The target is the small subunit of isopropylmalate/citramalate isomerase from Methanocaldococcus jannaschii: MRSIIKGRVWKFGNNVDTDAILPARYLVYTKPEELAQFVMTGADPDFPKKVKPGDIIVGGKNFGCGSSREHAPLGLKGAGISCVIAESFARIFYRNAINVGLPLIECKGISEKVNEGDELEVNLETGEIKNLTTGEVLKGQKLPEFMMEILEAGGLMPYLKKKMAESQ

The starting design is a 77-residue helical minibinder: MTIREQFNKNLRGYKRGRKRVEKALAKDPGSKGLKGQLQRYRALIKIFAKDDNASDESLEMKMFAAMNLIKELREQQ

In silico complex, binder last:
Amino acid sequence: MRSIIKGRVWKFGNNVDTDAILPARYLVYTKPEELAQFVMTGADPDFPKKVKPGDIIVGGKNFGCGSSREHAPLGLKGAGISCVIAESFARIFYRNAINVGLPLIECKGISEKVNEGDELEVNLETGEIKNLTTGEVLKGQKLPEFMMEILEAGGLMPYLKKKMAESQ
Amino acid sequence: MTIREQFNKNLRGYKRGRKRVEKALAKDPGSKGLKGQLQRYRALIKIFAKDDNASDESLEMKMFAAMNLIKELREQQ
Repeated sequence: MRSIIKGRVWKFGNNVDTDAILPARYLVYTKPEELAQFVMTGADPDFPKKVKPGDIIVGGKNFGCGSSREHAPLGLKGAGISCVIAESFARIFYRNAINVGLPLIECKGISEKVNEGDELEVNLETGEIKNLTTGEVLKGQKLPEFMMEILEAGGLMPYLKKKMAESQ
Repeated sequence: MTIREQFNKNLRGYKRGRKRVEKALAKDPGSKGLKGQLQRYRALIKIFAKDDNASDESLEMKMFAAMNLIKELREQQ
């Protein structure tokens, strides 16, 4: 996983719930590449056709609210979303994103400071966000070291396998 | 009980478990079962390492990771 991310913004509002991210009818799928075809279709039916690997989602408050489903962040990762930045995250979505290896940054004020289509440079280690389109710099919340360790391993299961291998 | 107190309690338990398994393995060095248990306790302790300035969020995530390690190994048996 790269600590410096560059990508184009897809902007959404407050209370983007797990049905917006991955509608329940698609929970029969379990593989990232399968789920990727349907991500964000509850908010934008054409999103899977428009998204490109490396793109960044910007959300408002309470991103990932609603029911707990690991399928949602897994599908976003499968679609090539490099990072989700939001005003705040639902706690369960935050944990599930870390578990599947999807980086995320909490950044108050992000909704007022970026527009759809802006190019961002994100430093996951520091939480710094540079809007390359406007020149503005924002400070997101730095990920705790342990969360970075999990993300660097590619998610919770790869992390645990690594720890077992190191403990022979 | 605070998050830190629960974390410390769990860590003490893992360290006691490691010592117990080390003693048992000394008496039965070829036991694959005991070797696997020792590896598991060592991994649990490593997950909990570097906690001096860890936030409550990080401590909770470490305990969640440990729970998943224990659960995953039971499901493989």

The site lies mostly on the target's C-terminal helices, where Phe146, Met147, Leu156, Met157, Leu160 and Met164 form a hydrophobic surface. At one side is a basic edge, made by Arg91 and Arg95, and at the other is the polar end of the chain, Glu166 to Gln168. The binder lays its third helix across the hydrophobic surface, while its second helix runs beside the target's C-terminus. All the structures and changes in binding described here are computational predictions, not experimental observations.

The first mutant combines Lys46Asn, Lys62Met and Phe64Ala. In the starting binder, Lys46 on helix 2 hydrogen-bonds to the backbone of target Glu166. On helix 3, Lys62 lies against target Phe146, and Phe64 against target Arg95 and Leu156. The modelled interaction gets much weaker, and the starting design remains the parent sequence. No reliable pose emerges, so there are no new contacts to inspect. Asparagine may be too short to reach the target backbone, but the three swaps cannot be judged separately.

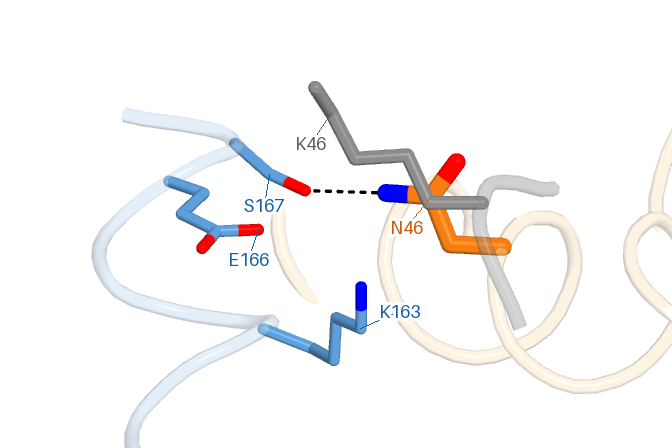
Lys46Asn near target Lys163, Glu166 and Ser167, with the old side chain in gray, the new one in orange and target residues in blue. Dashes in these pictures mark polar contacts in a single prediction; a bond that most other predictions lack is treated as absent in the text.

Arg40Leu changes a helix 2 residue that only grazes target Met164. This mutant is predicted to bind better, and it becomes the parent sequence. Leucine makes equally marginal contact with that methionine, so the contacts do not explain the gain. Possibly an uncharged, helix-favoring side chain sits more comfortably in this very basic stretch of the binder.

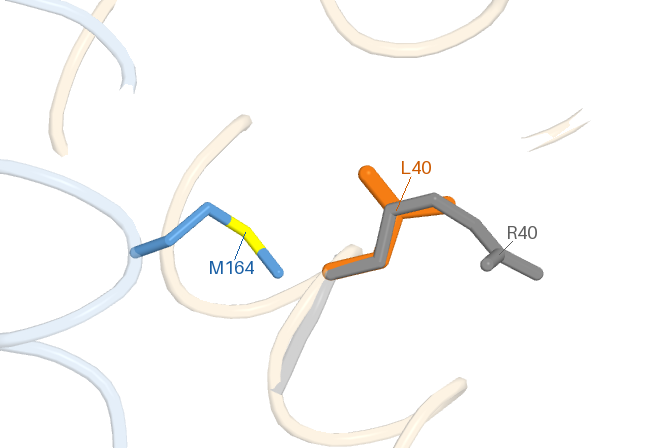
Arg40Leu beside target Met164.

Ala65Phe enlarges a helix 3 residue whose methyl group lies just within reach of target Phe146, Leu156 and Leu160. The modelled interface deteriorates sharply, and Ala65 stays. The binder can no longer be placed with confidence. Although the surroundings are hydrophobic, there is probably no room for a phenyl ring where the helix passes so close to the target.

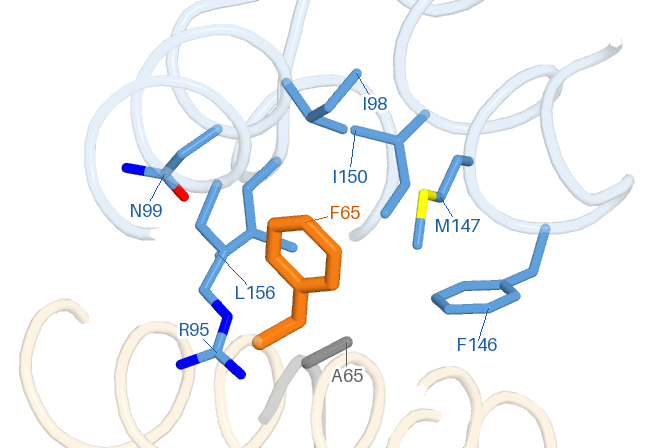
Ala65Phe with target Arg95, Ile98, Asn99, Phe146, Met147, Ile150 and Leu156.

Gln39Val, Glu60Trp and Glu72Ile come together. Binder Gln39 hydrogen-bonds to the backbone of target Met164 and also rests on Ser167 and Gln168. Glu60 forms a salt bridge with target Arg91, and Glu72 touches target Met157. Predicted binding is far worse, and the swaps are dropped. There is no trustworthy arrangement of the complex to examine, but these hydrophobic replacements could preserve neither the hydrogen bond nor the salt bridge, and either loss might contribute.

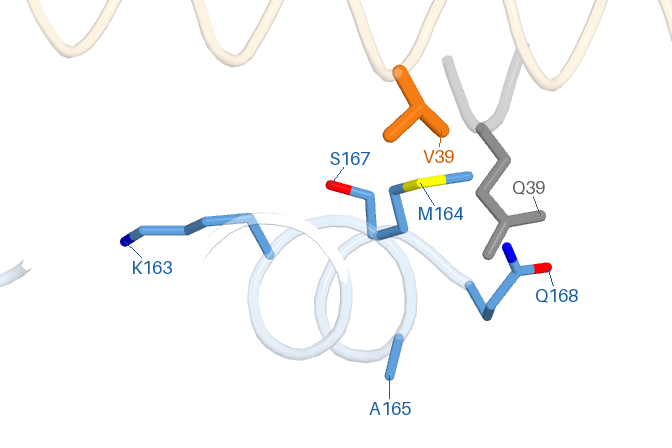
Gln39Val near target Lys163, Met164, Ala165, Ser167 and Gln168.

Near the end of helix 3, Glu72Trp is paired with Glu75Ser. Binder Glu72 leans on target Met157, whereas Glu75 has no lasting contact with the target. The modelled interaction gets stronger, and both swaps join Leu40 in the parent sequence. Trp72 keeps the contact with target Met157 and extends to Lys161. A broad indole is well suited to covering a methionine and the aliphatic part of a lysine, which makes it the likelier contributor, though a role for Ser75 cannot be excluded.

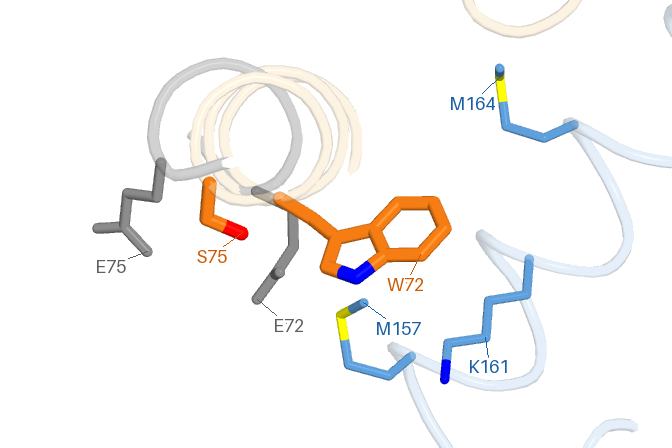
Glu72Trp and Glu75Ser with target Met157, Lys161 and Met164.

The next mutant carries Leu40Val, Ile47Ser and Phe64Asp. Binder Leu40 brushes target Met164, Ile47 nestles among target Phe146, Tyr159 and Lys163, and Phe64 meets target Arg95 and Leu156. This combination is predicted to bind far worse and is set aside. It yields no convincing bound pose. Putting a small polar serine where isoleucine met aromatic rings is a plausible cause, but that swap is not tested alone.

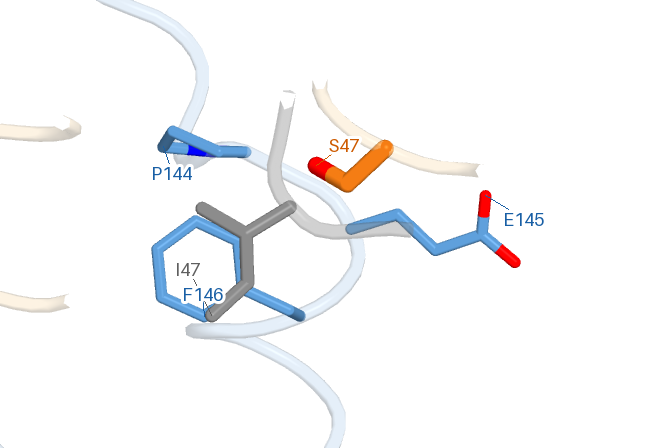
Ile47Ser, with the old binder laid onto the new pose, near target Pro144, Glu145 and Phe146.

Ser58Val and Leu73Tyr alter opposite ends of helix 3. Binder Ser58 skims target Pro144, Phe146 and Met147, and Leu73 sits on target Met164. The modelled interaction is essentially unchanged, so the parent sequence stands. Val58 settles more firmly against target Pro144 and Phe146, and Tyr73 stays on target Met164, which binder Trp72 now reaches too. Meanwhile binder Glu57 loses target Met147, so the gains in packing may be small or offset.

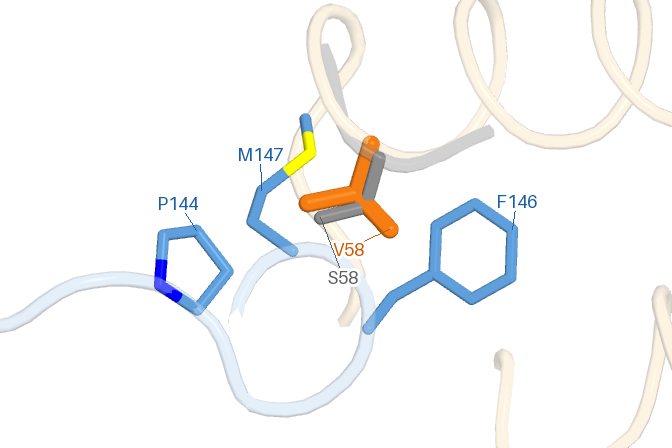
Ser58Val beside target Pro144, Phe146 and Met147.

Another mutant brings together Arg42Asn, Phe64Asp and the reversion Trp72Glu. In the parent sequence, Arg42 lightly touches target Ser167 and Gln168, Phe64 lies on target Arg95 and Leu156, and Trp72 covers target Met157 and Lys161. Predicted binding holds level, and nothing is carried forward. Asn42 still grazes target Ser167, but neither Asp64 nor Glu72 keeps a steady contact. Salt bridges appear from binder Lys50 to target Glu145 and from binder Glu57 to target Arg95, perhaps compensating for lost packing. Evidently the modelled complex can do without a ring at binder position 64.

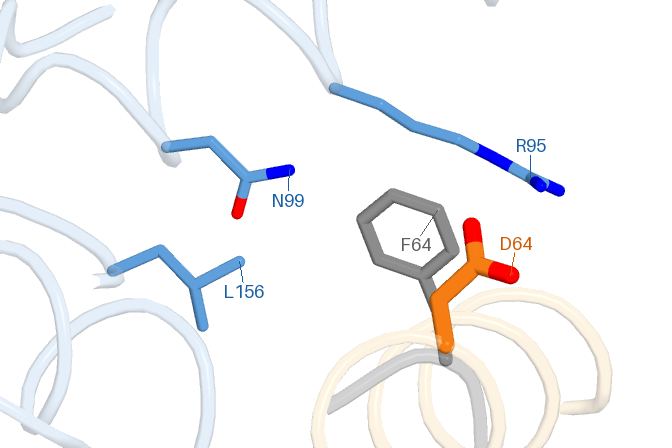
Phe64Asp with target Arg95, Asn99 and Leu156.

Met61Val shortens a helix 3 side chain that reaches among target Arg95, Phe146, Met147 and Ile150. The modelled interaction becomes much weaker, and methionine is retained. Of those partners, Val61 keeps only Phe146. Binder Ile47 also loses target Lys163, and binder Phe64 loses target Arg95. The likely reading is that this recess needs a long, flexible hydrophobic side chain, and a short, branched one leaves it underfilled.

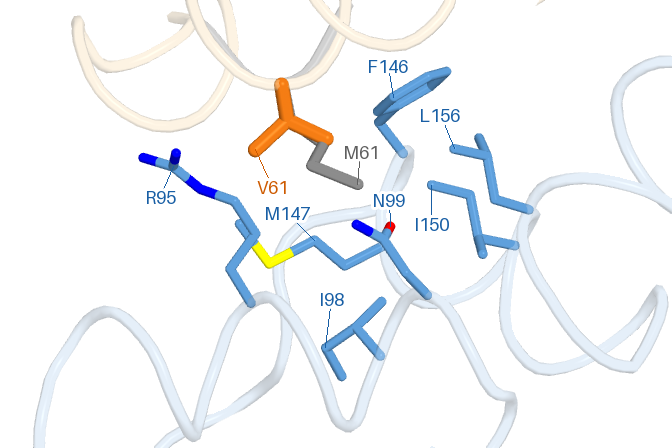
Met61Val among target Arg95, Ile98, Asn99, Phe146, Met147, Ile150 and Leu156.

Next come Ala43Tyr, Phe64Val and Leu69Met. Binder Ala43 fits against target Lys163 and Met164, with its backbone hydrogen-bonded to target Ser167. Phe64 contacts target Arg95 and Leu156, and Leu69 contacts target Leu160 and Met164. The modelled interface deteriorates severely, leaving the parent sequence as it was. No well-defined docking is found. Tyrosine in a space occupied by alanine could push helix 2 away, although the other swaps may share the blame.

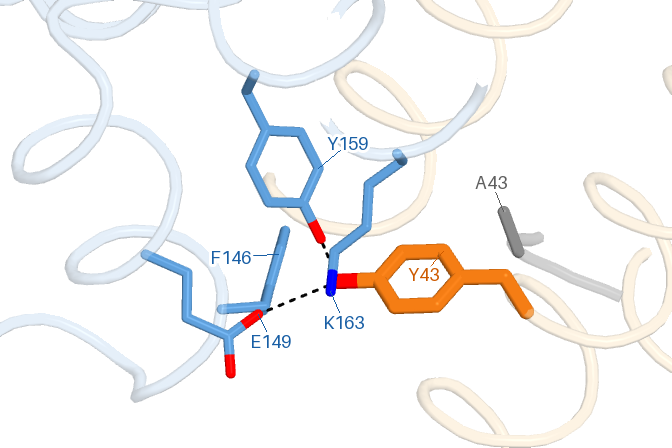
Ala43Tyr, with the old binder laid onto the new pose, near target Phe146, Glu149, Tyr159 and Lys163.

Glu57Met is tried with Trp72Glu. Binder Glu57, early in helix 3, rests against target Tyr94 and Met147, while Trp72 spans target Met157 and Lys161. The pair is predicted to bind worse and is not kept. Met57 touches target Arg91, Arg95 and Met147, and Glu72 holds only target Met157. Among other shifts, binder Ile47 comes off target Phe146. Losing the indole may be costly here, and methionine cannot pair with the arginines as a carboxylate can, but the effects are entangled.

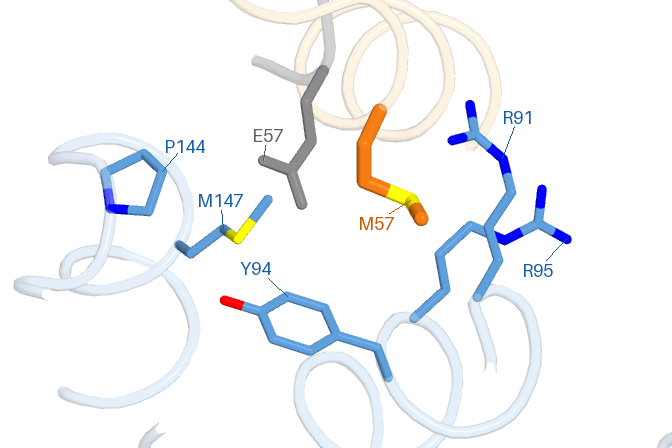
Glu57Met with target Arg91, Tyr94, Arg95, Pro144 and Met147.

Phe64Glu, on its own, replaces the binder ring that lies against target Arg95 and Leu156. The modelled interface neither improves nor deteriorates appreciably, and the parent sequence is retained. Glu64 forms a salt bridge with target Arg95, as does binder Glu60, while binder Ile47 and Met61 each lose some packing. Charge pairing seems to be a roughly even trade for the hydrophobic contact.

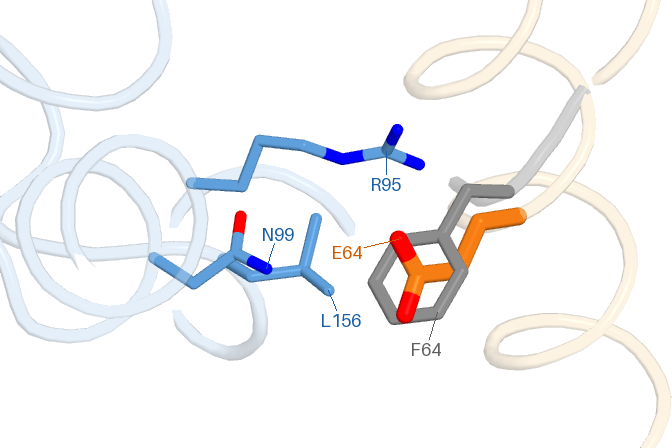
Phe64Glu beside target Arg95, Asn99 and Leu156.

Leu69Phe puts an aromatic ring on binder helix 3 where leucine rests against target Leu160 and Met164. This mutant is predicted to bind far worse, so the parent sequence keeps Leu69. Phe69 touches the same two target residues, but on binder helix 2 both Ala43 and Ile47 lose contact with target Lys163. The larger, stiffer side chain may wedge that part of the interface open, and new contacts elsewhere, including a salt bridge from binder Glu60 to target Arg95, apparently do not compensate.

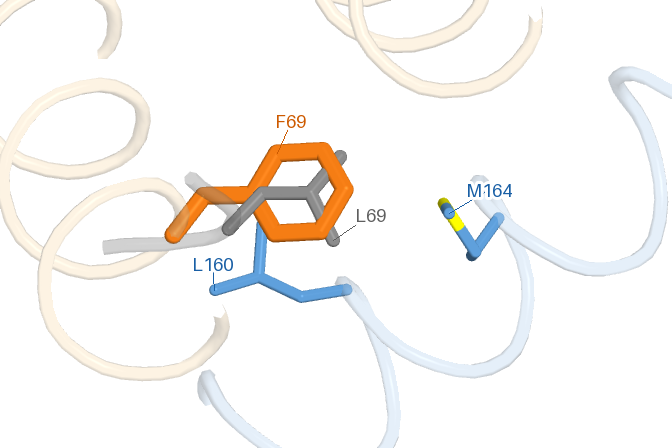
Leu69Phe beside target Leu160 and Met164.

Arg12Lys is a swap on helix 1, at a residue with no persistent target contact. Predicted binding stays about the same, and Arg12 remains. The lysine does not engage the target either. The bridge from binder Lys50 to target Glu145 nevertheless appears again, along with a hydrogen bond from binder Glu57 to target Tyr94, suggesting that such peripheral contacts come and go with little consequence.

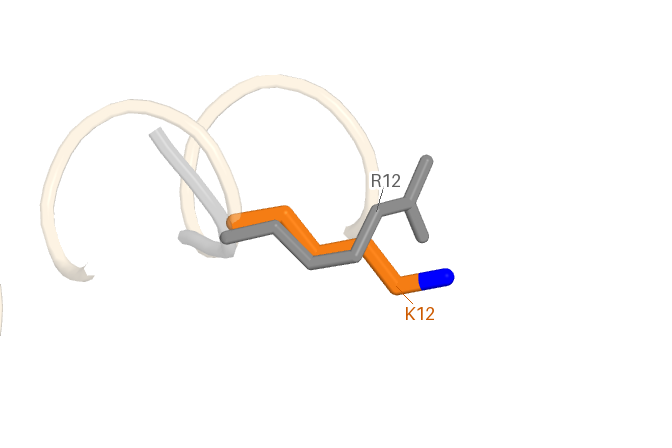
Arg12Lys, with no target residue close enough to be drawn.

Ser58Val and Leu73Tyr now return in company with Phe64Asp. In the parent sequence, Ser58 only just reaches target Pro144, Phe146 and Met147, Phe64 lies on target Arg95 and Leu156, and Leu73 meets target Met164. The modelled interaction gets slightly stronger, and all three swaps enter the parent sequence. Val58 fits against target Pro144 and Phe146, Tyr73 keeps target Met164, and Asp64 merely brushes target Asn99 and Leu156. Binder Lys50 and Glu60 form salt bridges with target Glu145 and Arg95, respectively, and binder Met61 exchanges target Ile150 for Ile98. Extra negative charge near the basic edge may add to modest packing gains, but no single swap can be credited.

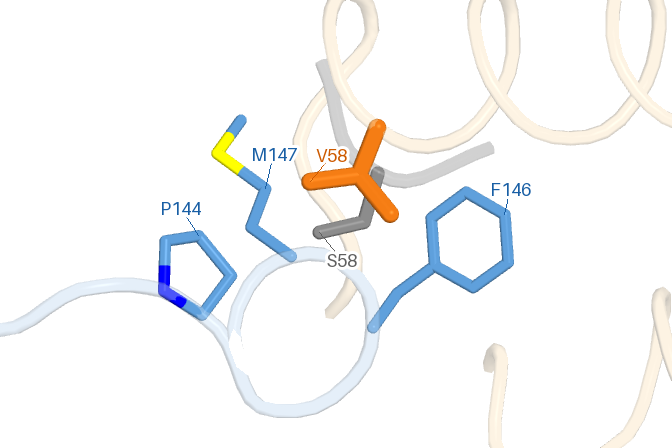
Ser58Val with target Pro144, Phe146 and Met147.

Ile3Thr, Arg42Lys and Asp52Glu fall in helix 1, helix 2 and a loop of the binder. Of the original residues, only Arg42 engages the target, at Ser167. The modelled interaction is about as strong as before, and the swaps are not adopted. Lys42 touches that serine more lightly, and Thr3 and Glu52 make no steady contact, as one might expect of changes at or beyond the rim of the interface.

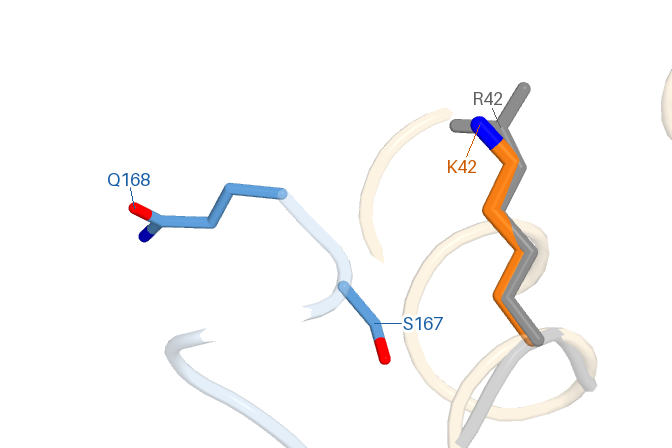
Arg42Lys near target Ser167 and Gln168.

The best design overall carries Arg40Leu, Ser58Val, Phe64Asp, Glu72Trp, Leu73Tyr and Glu75Ser. Its interface is modelled with confidence, and it is predicted to bind far better than the starting design: MTIREQFNKNLRGYKRGRKRVEKALAKDPGSKGLKGQLQLYRALIKIFAKDDNASDEVLEMKMDAAMNLIKWYRSQQ

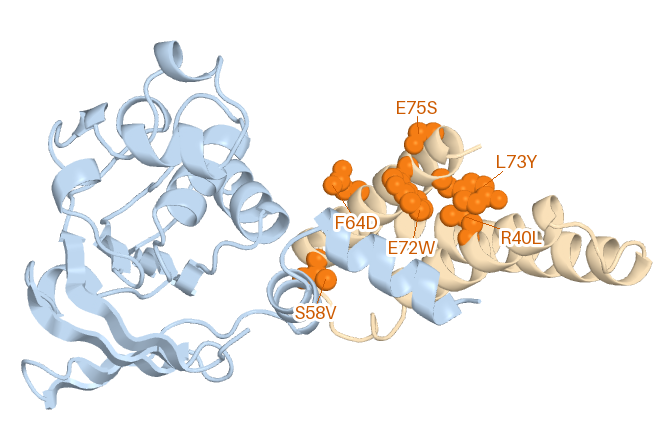
The whole final complex, with the target in pale blue, the binder in pale orange and the side chains that differ from the start as orange spheres.

Against this target, the predictions favor a closely fitted hydrophobic face on binder helix 3. That means a long, flexible methionine at position 61 beside target Phe146 and Met147, a small alanine at 65, and leucine at 69 on target Leu160 and Met164. On helix 2, they favor leucine over arginine at 40, and keeping Gln39, Ala43, Lys46 and Ile47, although the evidence for those four comes only from combined swaps.

Around that core, the favored binder has tryptophan at 72 over target Met157 and Lys161, and acidic residues at 57 and 60 facing target Arg91 and Arg95. Binder position 64 accepts either phenylalanine or an acid, while Val58 and Tyr73 accompany a slight predicted gain only alongside Asp64. The clearest things to avoid are a short, branched residue at 61 and a bulky ring at 65 or 69, since each such swap alone greatly weakens the modelled interaction despite being hydrophobic.